User: The target is the bacterial UPF0301 protein CL436_04265.

Target sequence: MKYSIKSLLLVAAPELADPNFFRAVLLMVEHNDDGALGLVLNRPMDISAADAVPEWADLLEPPGLVHSGGPVSEGTIVGLGSAPEGGHPCVTPLLGLLGLLDLHSDPGDAPGVTAVRLFAGYSGWSAGQLEVELAVGSWFVLEAQTSDVTTADPEGLWSTVLARQGGLLGQMATYPDDPSLN

Starting nanobody, numbered sequentially along the chain: QVQLQESGGGLVQAGGSLRLSCAASGQTSNIYAIGWFRQAPGKEREFVALILWDNGRTYYADSVQGRFTISRDNAETTVYLQMNSLKPEDTAVYYCAALAPSSDNPYILFNYWGQGTQVTVSS

Predicted structure:
């Protein structure tokens, strides 16, 4: 059985100090034998998404900021959006009705698409790299909720997703400084 | 919960070989991966080798590629690291690590560590 974390959260362990991923929460878009791709959910930028893709402005999830999706190809914009019931060709499903939005589509041809959020760049792992990072303990894998992607509180998201797990993971949300105390 | 026990460390001359073993016990039916890491004095712990349980794919650090081989024994839930052409810079404490589900949810993974085994390569 092939194990994949596609459509799950990848959540930085408290000791992960890489500035690109400190306290990051990612939605995993792809995970296969060739590698993995994810979008950081909790790093809004001071950049208006309406200015970046004016044609999608009316469908943006508030407050309408571009998020940094990760350090790879930072000039590339990736869109997520929720399809209407039954789906729509411009949304490739990822988590329920939420999925990858084809930003080259005409928004007028996509009635019922909502909750659009834009990401500058993405996070990428080469073959085996994510599995090594998981094995060393750099990341936790958690179930995703649509509300994580559309979060109104990006600064609190990391603590929120850990706390809702309870147990040892919930305790980590409150004790970030010294792993030797565990 | 998974428990890991390493064995097979020791003193060896440069150019020699050692075989490390990692025996897993406890809740081992859903192990996703087992691997080896090492830590030399004054350095950070570094990746050595990893084997995925489902499909048997293996990954190696560049520094050991071609010299070390990770393998498994499905019947005993045991993983081996065959270390050939050993160099003094391979001297370290070698740790076994496992990725496995923390509960009945197959998507929530935790890492588990052994206590380590010393490998010393003399010049």
């Amino acid at each position: 059985m092939k194990y994949s974390i596609k459509s799950l959260l990848l959540v930085a362990a408290p000791e992960l100090a890489d500035p690109n991923f400190f306290r990051a929460v990612l939605l995993m878009v792809e995970h296969n034998d060739d590698g993995a791709l994810g979008l950081v959910l909790n790093r809004p930028m001071d950049i208006s998404a309406a200015d970046a893709v004016p044609e999608w402005a009316d469908l943006l999830e508030p407050p309408g900021l571009v998020h940094s999706g990760g350090p790879v190809s930072e000039g590339t914009i990736v869109g997520l959006g929720s399809a209407p019931e039954g789906g729509h060709p411009c949304v490739t499903p990822l988590l329920g009705l939420l999925g990858l939005l084809d930003l080259h589509s005409d928004p007028g041809d996509a009635p019922g698409v909502t909750a659009v959020r834009l990401f500058a760049g993405y996070s990428g792992w080469s073959a085996g790299q994510l599995e090594v990072e998981l094995a060393v303990g750099s990341w936790f894998v958690l179930e995703a909720q649509t509300s994580d992607v559309t979060t109104a509180d990006p600064e609190g998201l990391w603590s929120t997703v850990l706390a809702r797990q309870g147990g040892l993971l919930g305790q980590m949300a409150t004790y970030p400084d010294d792993p030797s105390l565990n | 919960q998974v428990q890991l026990q390493e064995s097979g460390g020791g003193l060896v001359q440069a150019g020699g070989s050692l075989r490390l073993s990692c025996a897993a016990s406890g809740q081992t039916s859903n192990i996703y991966a087992i691997g080896w890491f090492r830590q030399a004095p004054g350095k950070e712990r570094e990746f050595v080798a990893l084997i995925l349980w489902d499909n048997g794919r293996t990954y190696y650090a560049d520094s050991v590629q071609g010299r070390f081989t990770i393998s498994r024994d499905n019947a005993e839930t045991t993983v081996y690291l065959q270390m050939n052409s050993l160099k003094p810079e391979d001297t370290a404490v070698y740790y076994c690590a496992a990725l496995a589900p923390s509960s009945d949810n197959p998507y929530i993974l935790f890492n588990y560590w052994g206590q380590g085994t010393q490998v010393t390569v003399s010049s």

Advisor: All the structures and binding effects here are computed by a prediction model, not measured in a laboratory.

User: The binder's Asn111, in CDR3, rests against target Ala135. What does Asn111Arg do?

Advisor: This mutant scores far below the starting design. The model cannot place it reliably on the target, so there are no contacts to explain the drop. Asn111 stays.

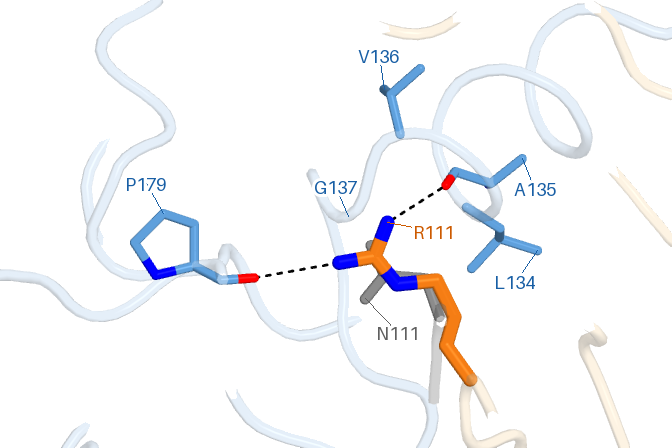
Asn111Arg near target Leu134, Ala135, Val136 and Gly137, with the old side chain gray, the new one orange and target residues blue. Here and below, any dashes link polar atoms that lie close in one sampled model; the text follows the consensus of the predictions, so the two can differ.

User: Asp54 in the binder's CDR2 touches target Lys2 and hydrogen-bonds to its backbone. What about Asp54Pro?

Advisor: The calculation strongly disfavors it, and no dependable binding position emerges. Proline cannot make that side-chain hydrogen bond and may also distort the loop.

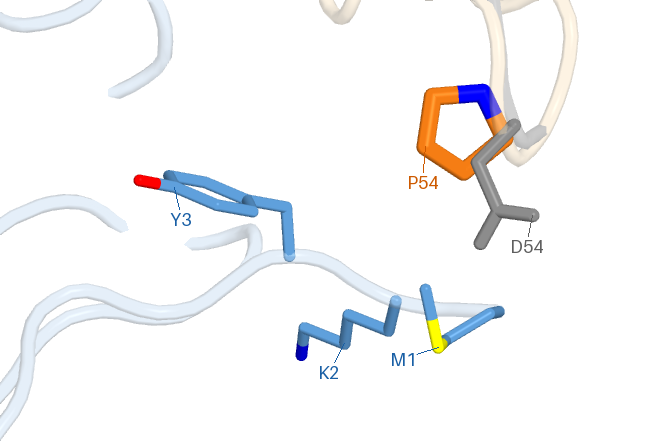
Asp54Pro, overlaid on the earlier design's pose, near target Met1, Lys2 and Tyr3.

User: Binder Leu50 in CDR2 lies against target Glu131 and Val132, and binder Leu99 in CDR3 against target Leu134 and Ala135. How do Leu50Thr and Leu99Gln fare together?

Advisor: They score far below the starting design, with an uncertain placement. Both put polar groups against a largely hydrophobic stretch of target helix, a plausible cost, though their effects cannot be separated.

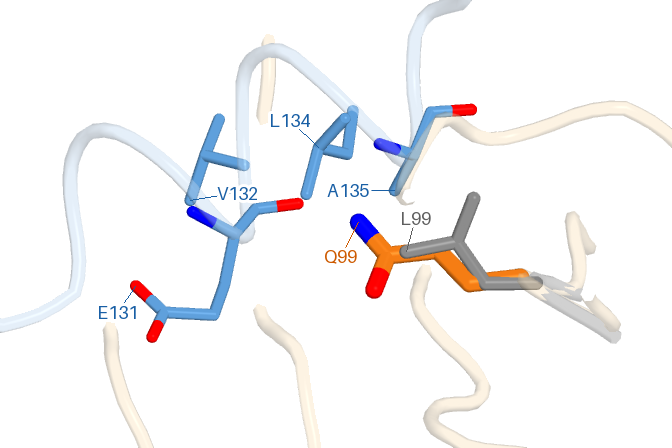
Leu99Gln, overlaid on the earlier design's pose, near target Glu131, Val132, Leu134 and Ala135.

User: Ala33 in the binder's CDR1 has no consistent contact with the target. What happens with Ala33Leu?

Advisor: The calculation favors this swap, making it the best design so far. Leu33 reaches target Glu131, probably filling space beside the helix that alanine leaves empty. It is carried forward.

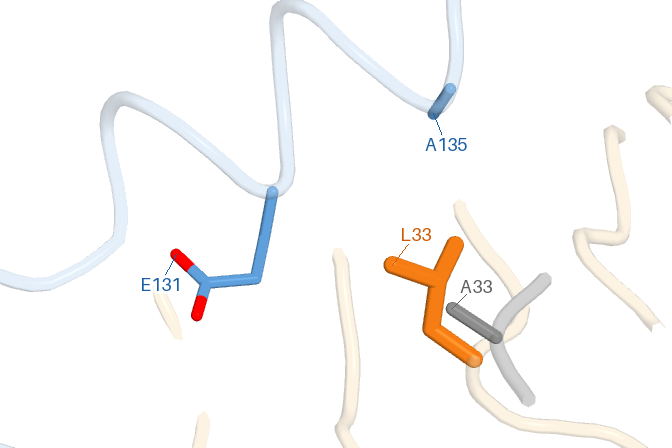
Ala33Leu near target Glu131 and Ala135.

User: Pro106 in the binder's CDR3 only grazes target Tyr3. And Pro106Phe?

Advisor: It scores below the best design so far. The phenylalanine finds no lasting contact, and neighboring binder Tyr107 loses its backbone hydrogen bond to target Tyr3. Proline's rigid ring may be holding the loop in shape.

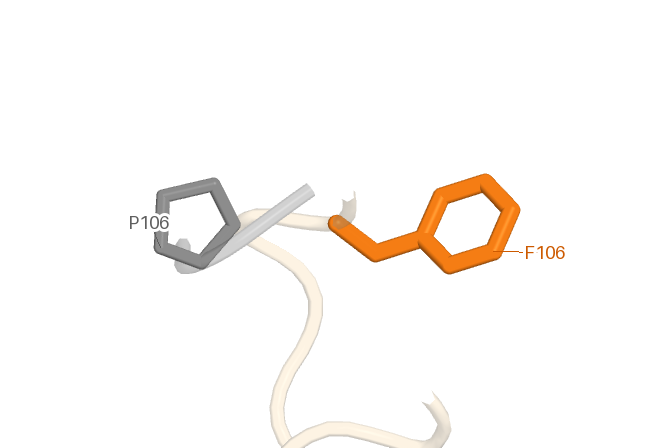
Pro106Phe, with the old binder overlaid on the new pose and no target residue near enough to draw.

User: Binder Leu33 now sits against target Glu131. What does Leu33Pro do?

Advisor: That mutant is heavily disfavored. Pro33 still touches Glu131, and the binder even gains hydrogen bonds from Ser29 and Arg57 to target Lys2 and Asp33, plus a salt bridge from Arg57 to target Asp34. However, binder Tyr107 loses its bond to target Tyr3. Proline may strain the backbone here.

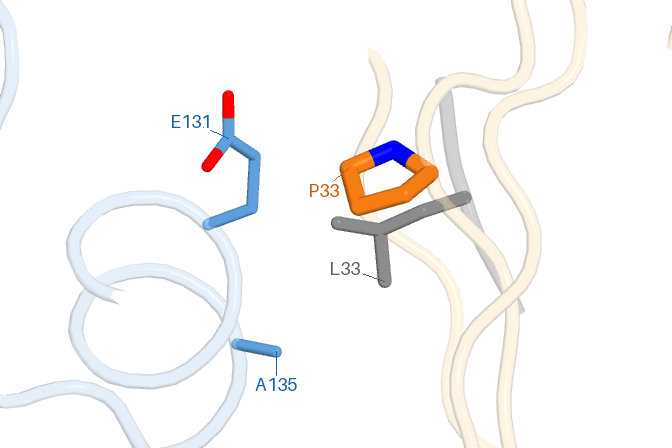
Leu33Pro near target Glu131 and Ala135.

User: Binder Asp54 bonds to target Lys2, while Tyr107 in CDR3 touches target Leu8 and bonds through its backbone to target Tyr3. What about Asp54Trp with Tyr107Leu?

Advisor: The pair scores far below the best design so far. Trp54 and Leu107 instead meet target Tyr3 and Glu143, respectively, and both hydrogen bonds vanish. Binder Tyr32 also lets go of target Glu131, and binder Leu109 of target Tyr3. New contacts from binder Arg57 and Phe110 apparently do not compensate, but neither swap can be blamed alone.

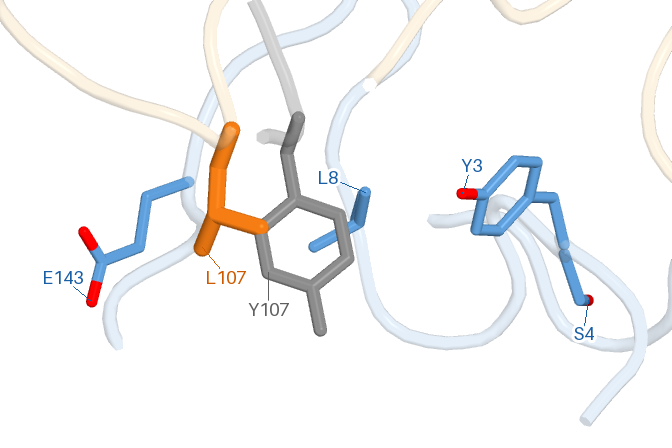
Tyr107Leu near target Tyr3, Ser4, Leu8 and Glu143.

User: Tyr59 in the binder's CDR2 covers target Ala127 and Gly128. How does Tyr59Arg compare?

Advisor: It scores far lower. Arg59 hydrogen-bonds to the Ala127 backbone but gives up the packing, and the bond from binder Tyr107 to target Tyr3 disappears. A flat ring probably suits these small residues better than a flexible, charged chain.

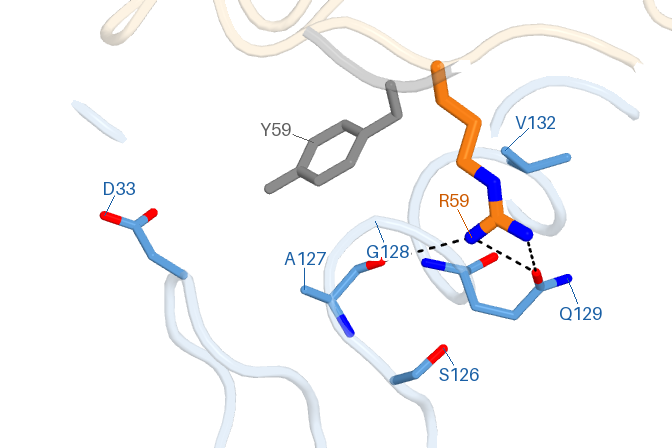
Tyr59Arg near target Asp33, Ala127, Gly128 and Val132.

User: Take binder Leu33, against target Glu131, and binder Tyr107, on target Tyr3 and Leu8. What do Leu33Glu and Tyr107Leu give?

Advisor: The calculation strongly disfavors the combination. Glu33 still touches Glu131 and bonds to the backbone of target Ala135, while binder Asn111 loses its own bond there. Leu107 touches target Leu8 and Glu143 but lacks the bond to Tyr3. Two neighboring glutamates may repel, although this mutant cannot isolate that effect.

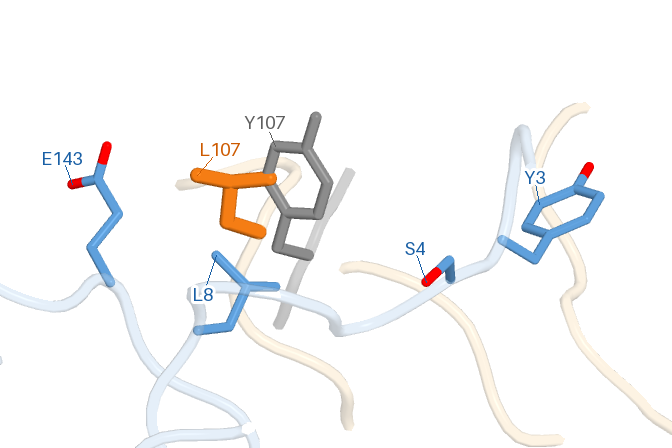
Tyr107Leu near target Tyr3, Ser4, Leu8 and Glu143.

User: Back at binder Tyr59, over target Ala127 and Gly128, what about Tyr59Leu?

Advisor: This scores below the best design so far, though less steeply than arginine. Leu59 touches only Gly128. Despite a few new contacts elsewhere, binder Tyr32 loses target Glu131 and binder Tyr107 loses its bond to target Tyr3. Hydrophobicity alone seems insufficient without the ring's breadth.

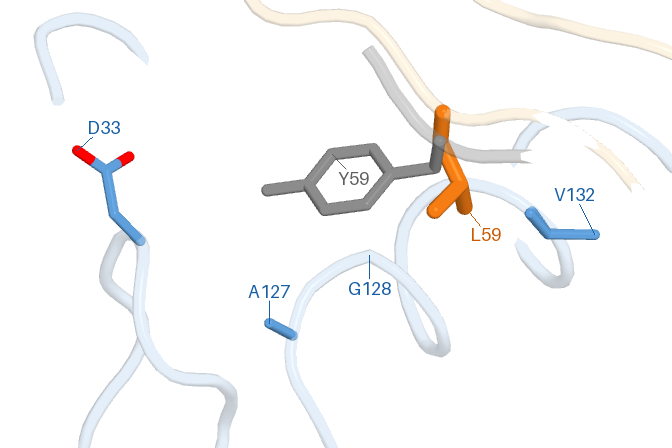
Tyr59Leu near target Asp33, Ala127, Gly128 and Val132.

User: How does Pro106Ala do, at the binder position that skims target Tyr3?

Advisor: It is strongly disfavored, and the model settles on no trustworthy arrangement. Since both a small and a large replacement do worse, proline's backbone constraint probably matters more than its size.

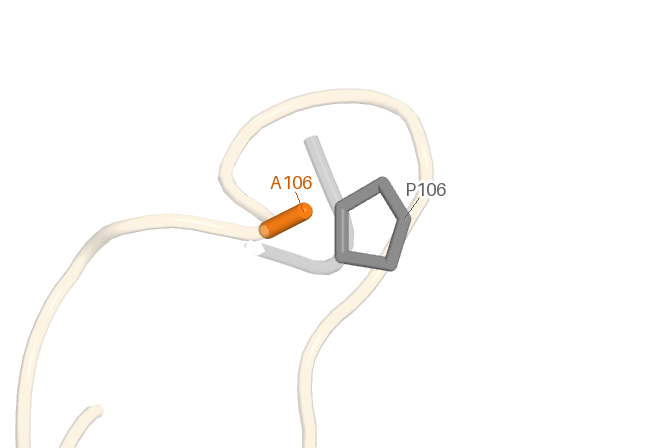
Pro106Ala, with no target residue near enough to draw.

User: In the best design so far, binder Asn111 hydrogen-bonds to the backbone of target Leu134 and Ala135. What does Asn111Ala do?

Advisor: The mutant scores lower. Ala111 makes no regular contact, and binder Tyr107 again loses its bond to target Tyr3. The backbone at this end of the target helix seems to need a hydrogen-bond donor, which a methyl group cannot supply.

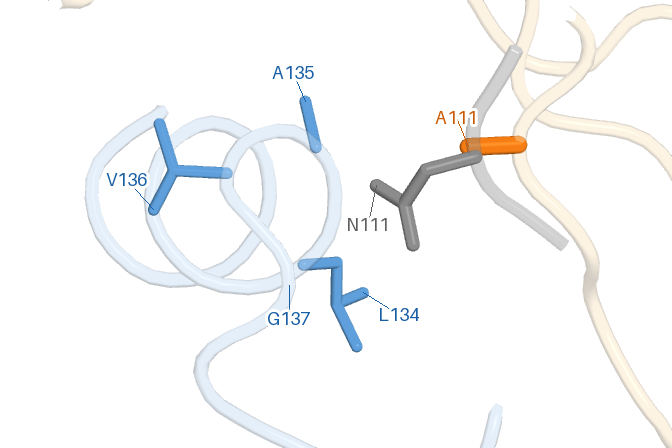
Asn111Ala near target Leu134, Ala135, Val136 and Gly137.

User: And Asn111Arg, replacing those same backbone bonds, now that the binder carries Leu33?

Advisor: Here it scores above the best design so far and takes its place. Arg111 bonds to the backbone of target Ala135 and Val136, while binder Tyr32 stops packing against target Glu131. Arginine's donors and positive charge plausibly suit the carbonyls at a helix end. The same swap did far worse with Ala33, so its predicted value depends on background, for reasons the contacts do not reveal.

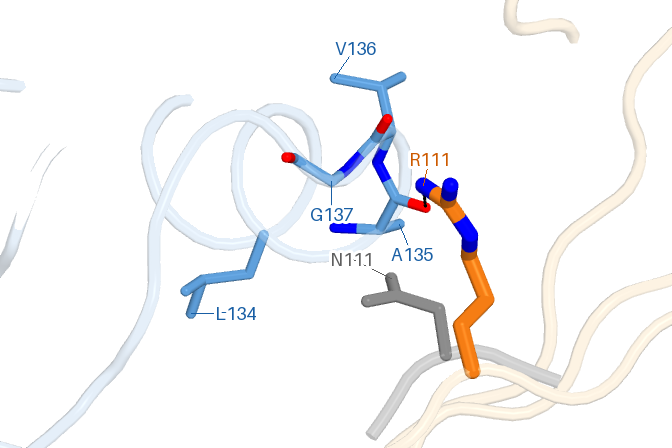
Asn111Arg near target Leu134, Ala135, Val136 and Gly137.

User: Arg57 in the binder's CDR2 touches target Asp33 and bonds to its backbone, while Asn105 in CDR3 currently has no stable contact. What about Arg57Lys with Asn105Arg?

Advisor: The calculation favors the pair, and both swaps join the best design so far. Lys57 only brushes Asp33, Arg105 hydrogen-bonds to target Gln165, and binder Arg111 loses its bond to target Val136. Arginine's longer reach at 105 may help, but neither swap is tested alone.

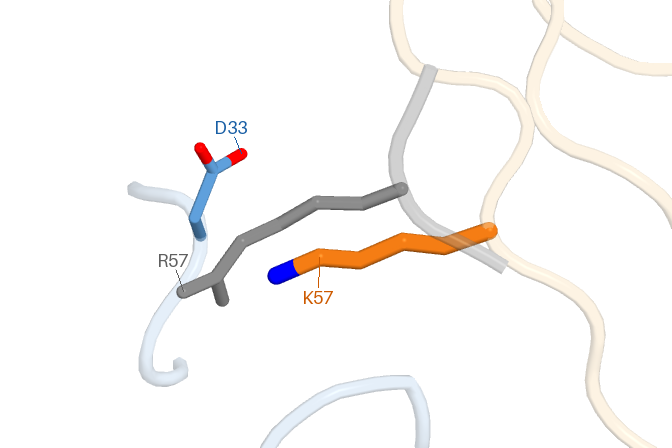
Arg57Lys near target Asp33.

User: Binder Pro106 still lightly touches target Tyr3. What happens with Pro106Gly?

Advisor: It scores below the best design so far. The binder shifts, with Gly106 skimming target Glu143 and Gln165, and binder Ile108 and Leu109 engaging the target strand at Val141 and Leu142. Meanwhile binder Tyr32 and Tyr107 lose their bonds to target Glu131 and Tyr3. This again suggests that proline steadies the loop.

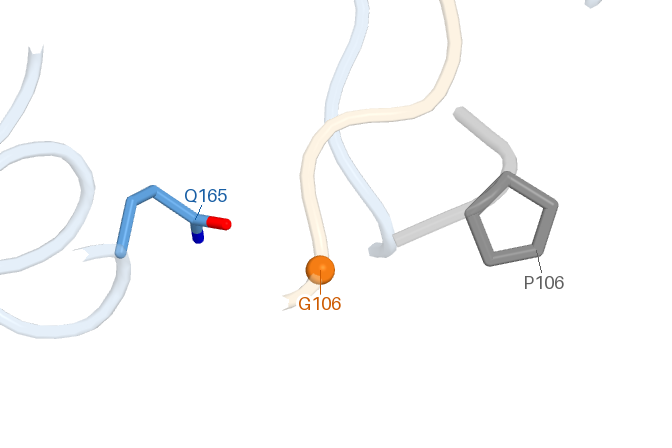
Pro106Gly, with the old binder overlaid on the new pose, near target Gln165.

User: Phe110 in the binder's CDR3 rests on target Met172, and binder Arg111 now just grazes target Leu134, Ala135, Gly137 and Tyr175. How do Phe110Lys and Arg111Tyr fare?

Advisor: Together they are heavily disfavored, leaving the binding position uncertain. The cause could be a charge facing hydrophobic methionine, the loss of arginine at the helix end, or both.

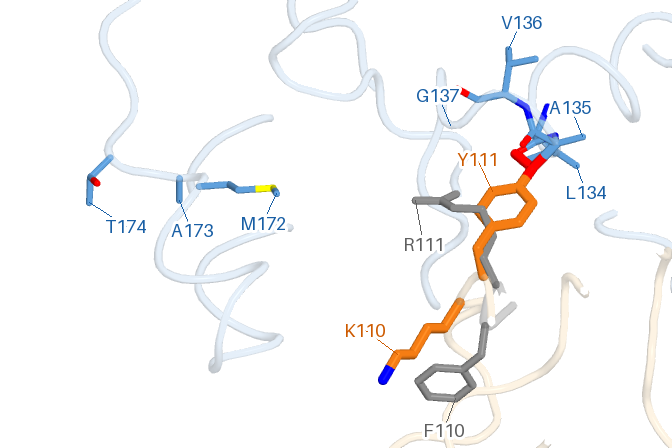
Phe110Lys and Arg111Tyr near target Leu134, Ala135, Val136, Gly137 and Met172.

User: What about Arg111Glu alone, replacing those same light contacts?

Advisor: This mutant scores far below the best design so far and cannot be placed with confidence. Glutamate's side chain normally donates no hydrogen bonds, and its negative charge probably suits the helix-end carbonyls poorly.

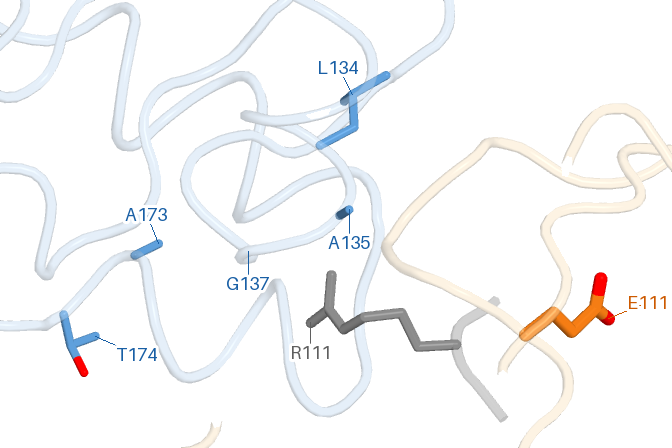
Arg111Glu near target Leu134, Ala135, Gly137, Ala173 and Thr174.

User: Which design is best overall, and what does this target want from a binder?

Advisor: The best carries Ala33Leu, Arg57Lys, Asn105Arg and Asn111Arg. It scores far above the start, and its interface is predicted with confidence.

Final sequence: QVQLQESGGGLVQAGGSLRLSCAASGQTSNIYLIGWFRQAPGKEREFVALILWDNGKTYYADSVQGRFTISRDNAETTVYLQMNSLKPEDTAVYYCAALAPSSDRPYILFRYWGQGTQVTVSS

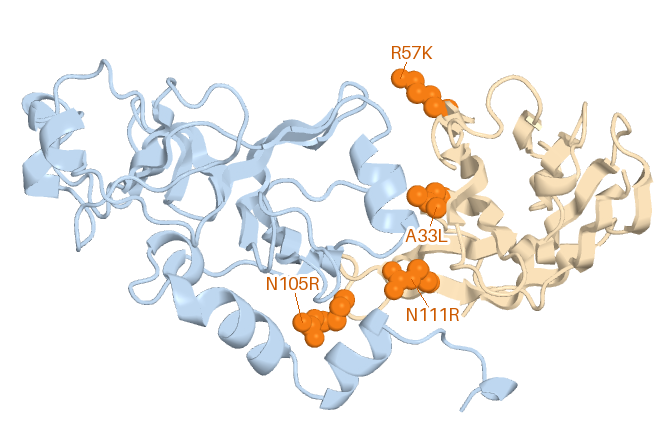
The final complex, with the target pale blue, the binder pale orange and the changed side chains as orange spheres.

The predictions favor hydrophobic cover for the target helix from Glu131 to Val136, supplied by binder Leu50, Leu52 and Leu99 and by framework Phe37 and Phe47. Leucine is also preferred at binder position 33, though it is not among the final design's main contacts.

Aromatic residues carry much of the rest. Binder Tyr32 bonds to target Glu131, Tyr59 covers target Ala127 and Gly128, and Phe110 meets target Met172. Binder Tyr107 lies on target Leu8, Leu142 and Glu143, and its backbone bond to target Tyr3 is missing in many lower-scoring mutants.

Around the edge, the calculation favors keeping binder Asp54 beside target Lys2, Arg105 bonded to target Gln165 (tested only with Lys57), and Arg111 at the helix end once Leu33 is present. It disfavors replacing Pro106 or Tyr59, putting proline at binder positions 33 or 54, placing glutamate or alanine at 111, and making Leu50 and Leu99 polar together.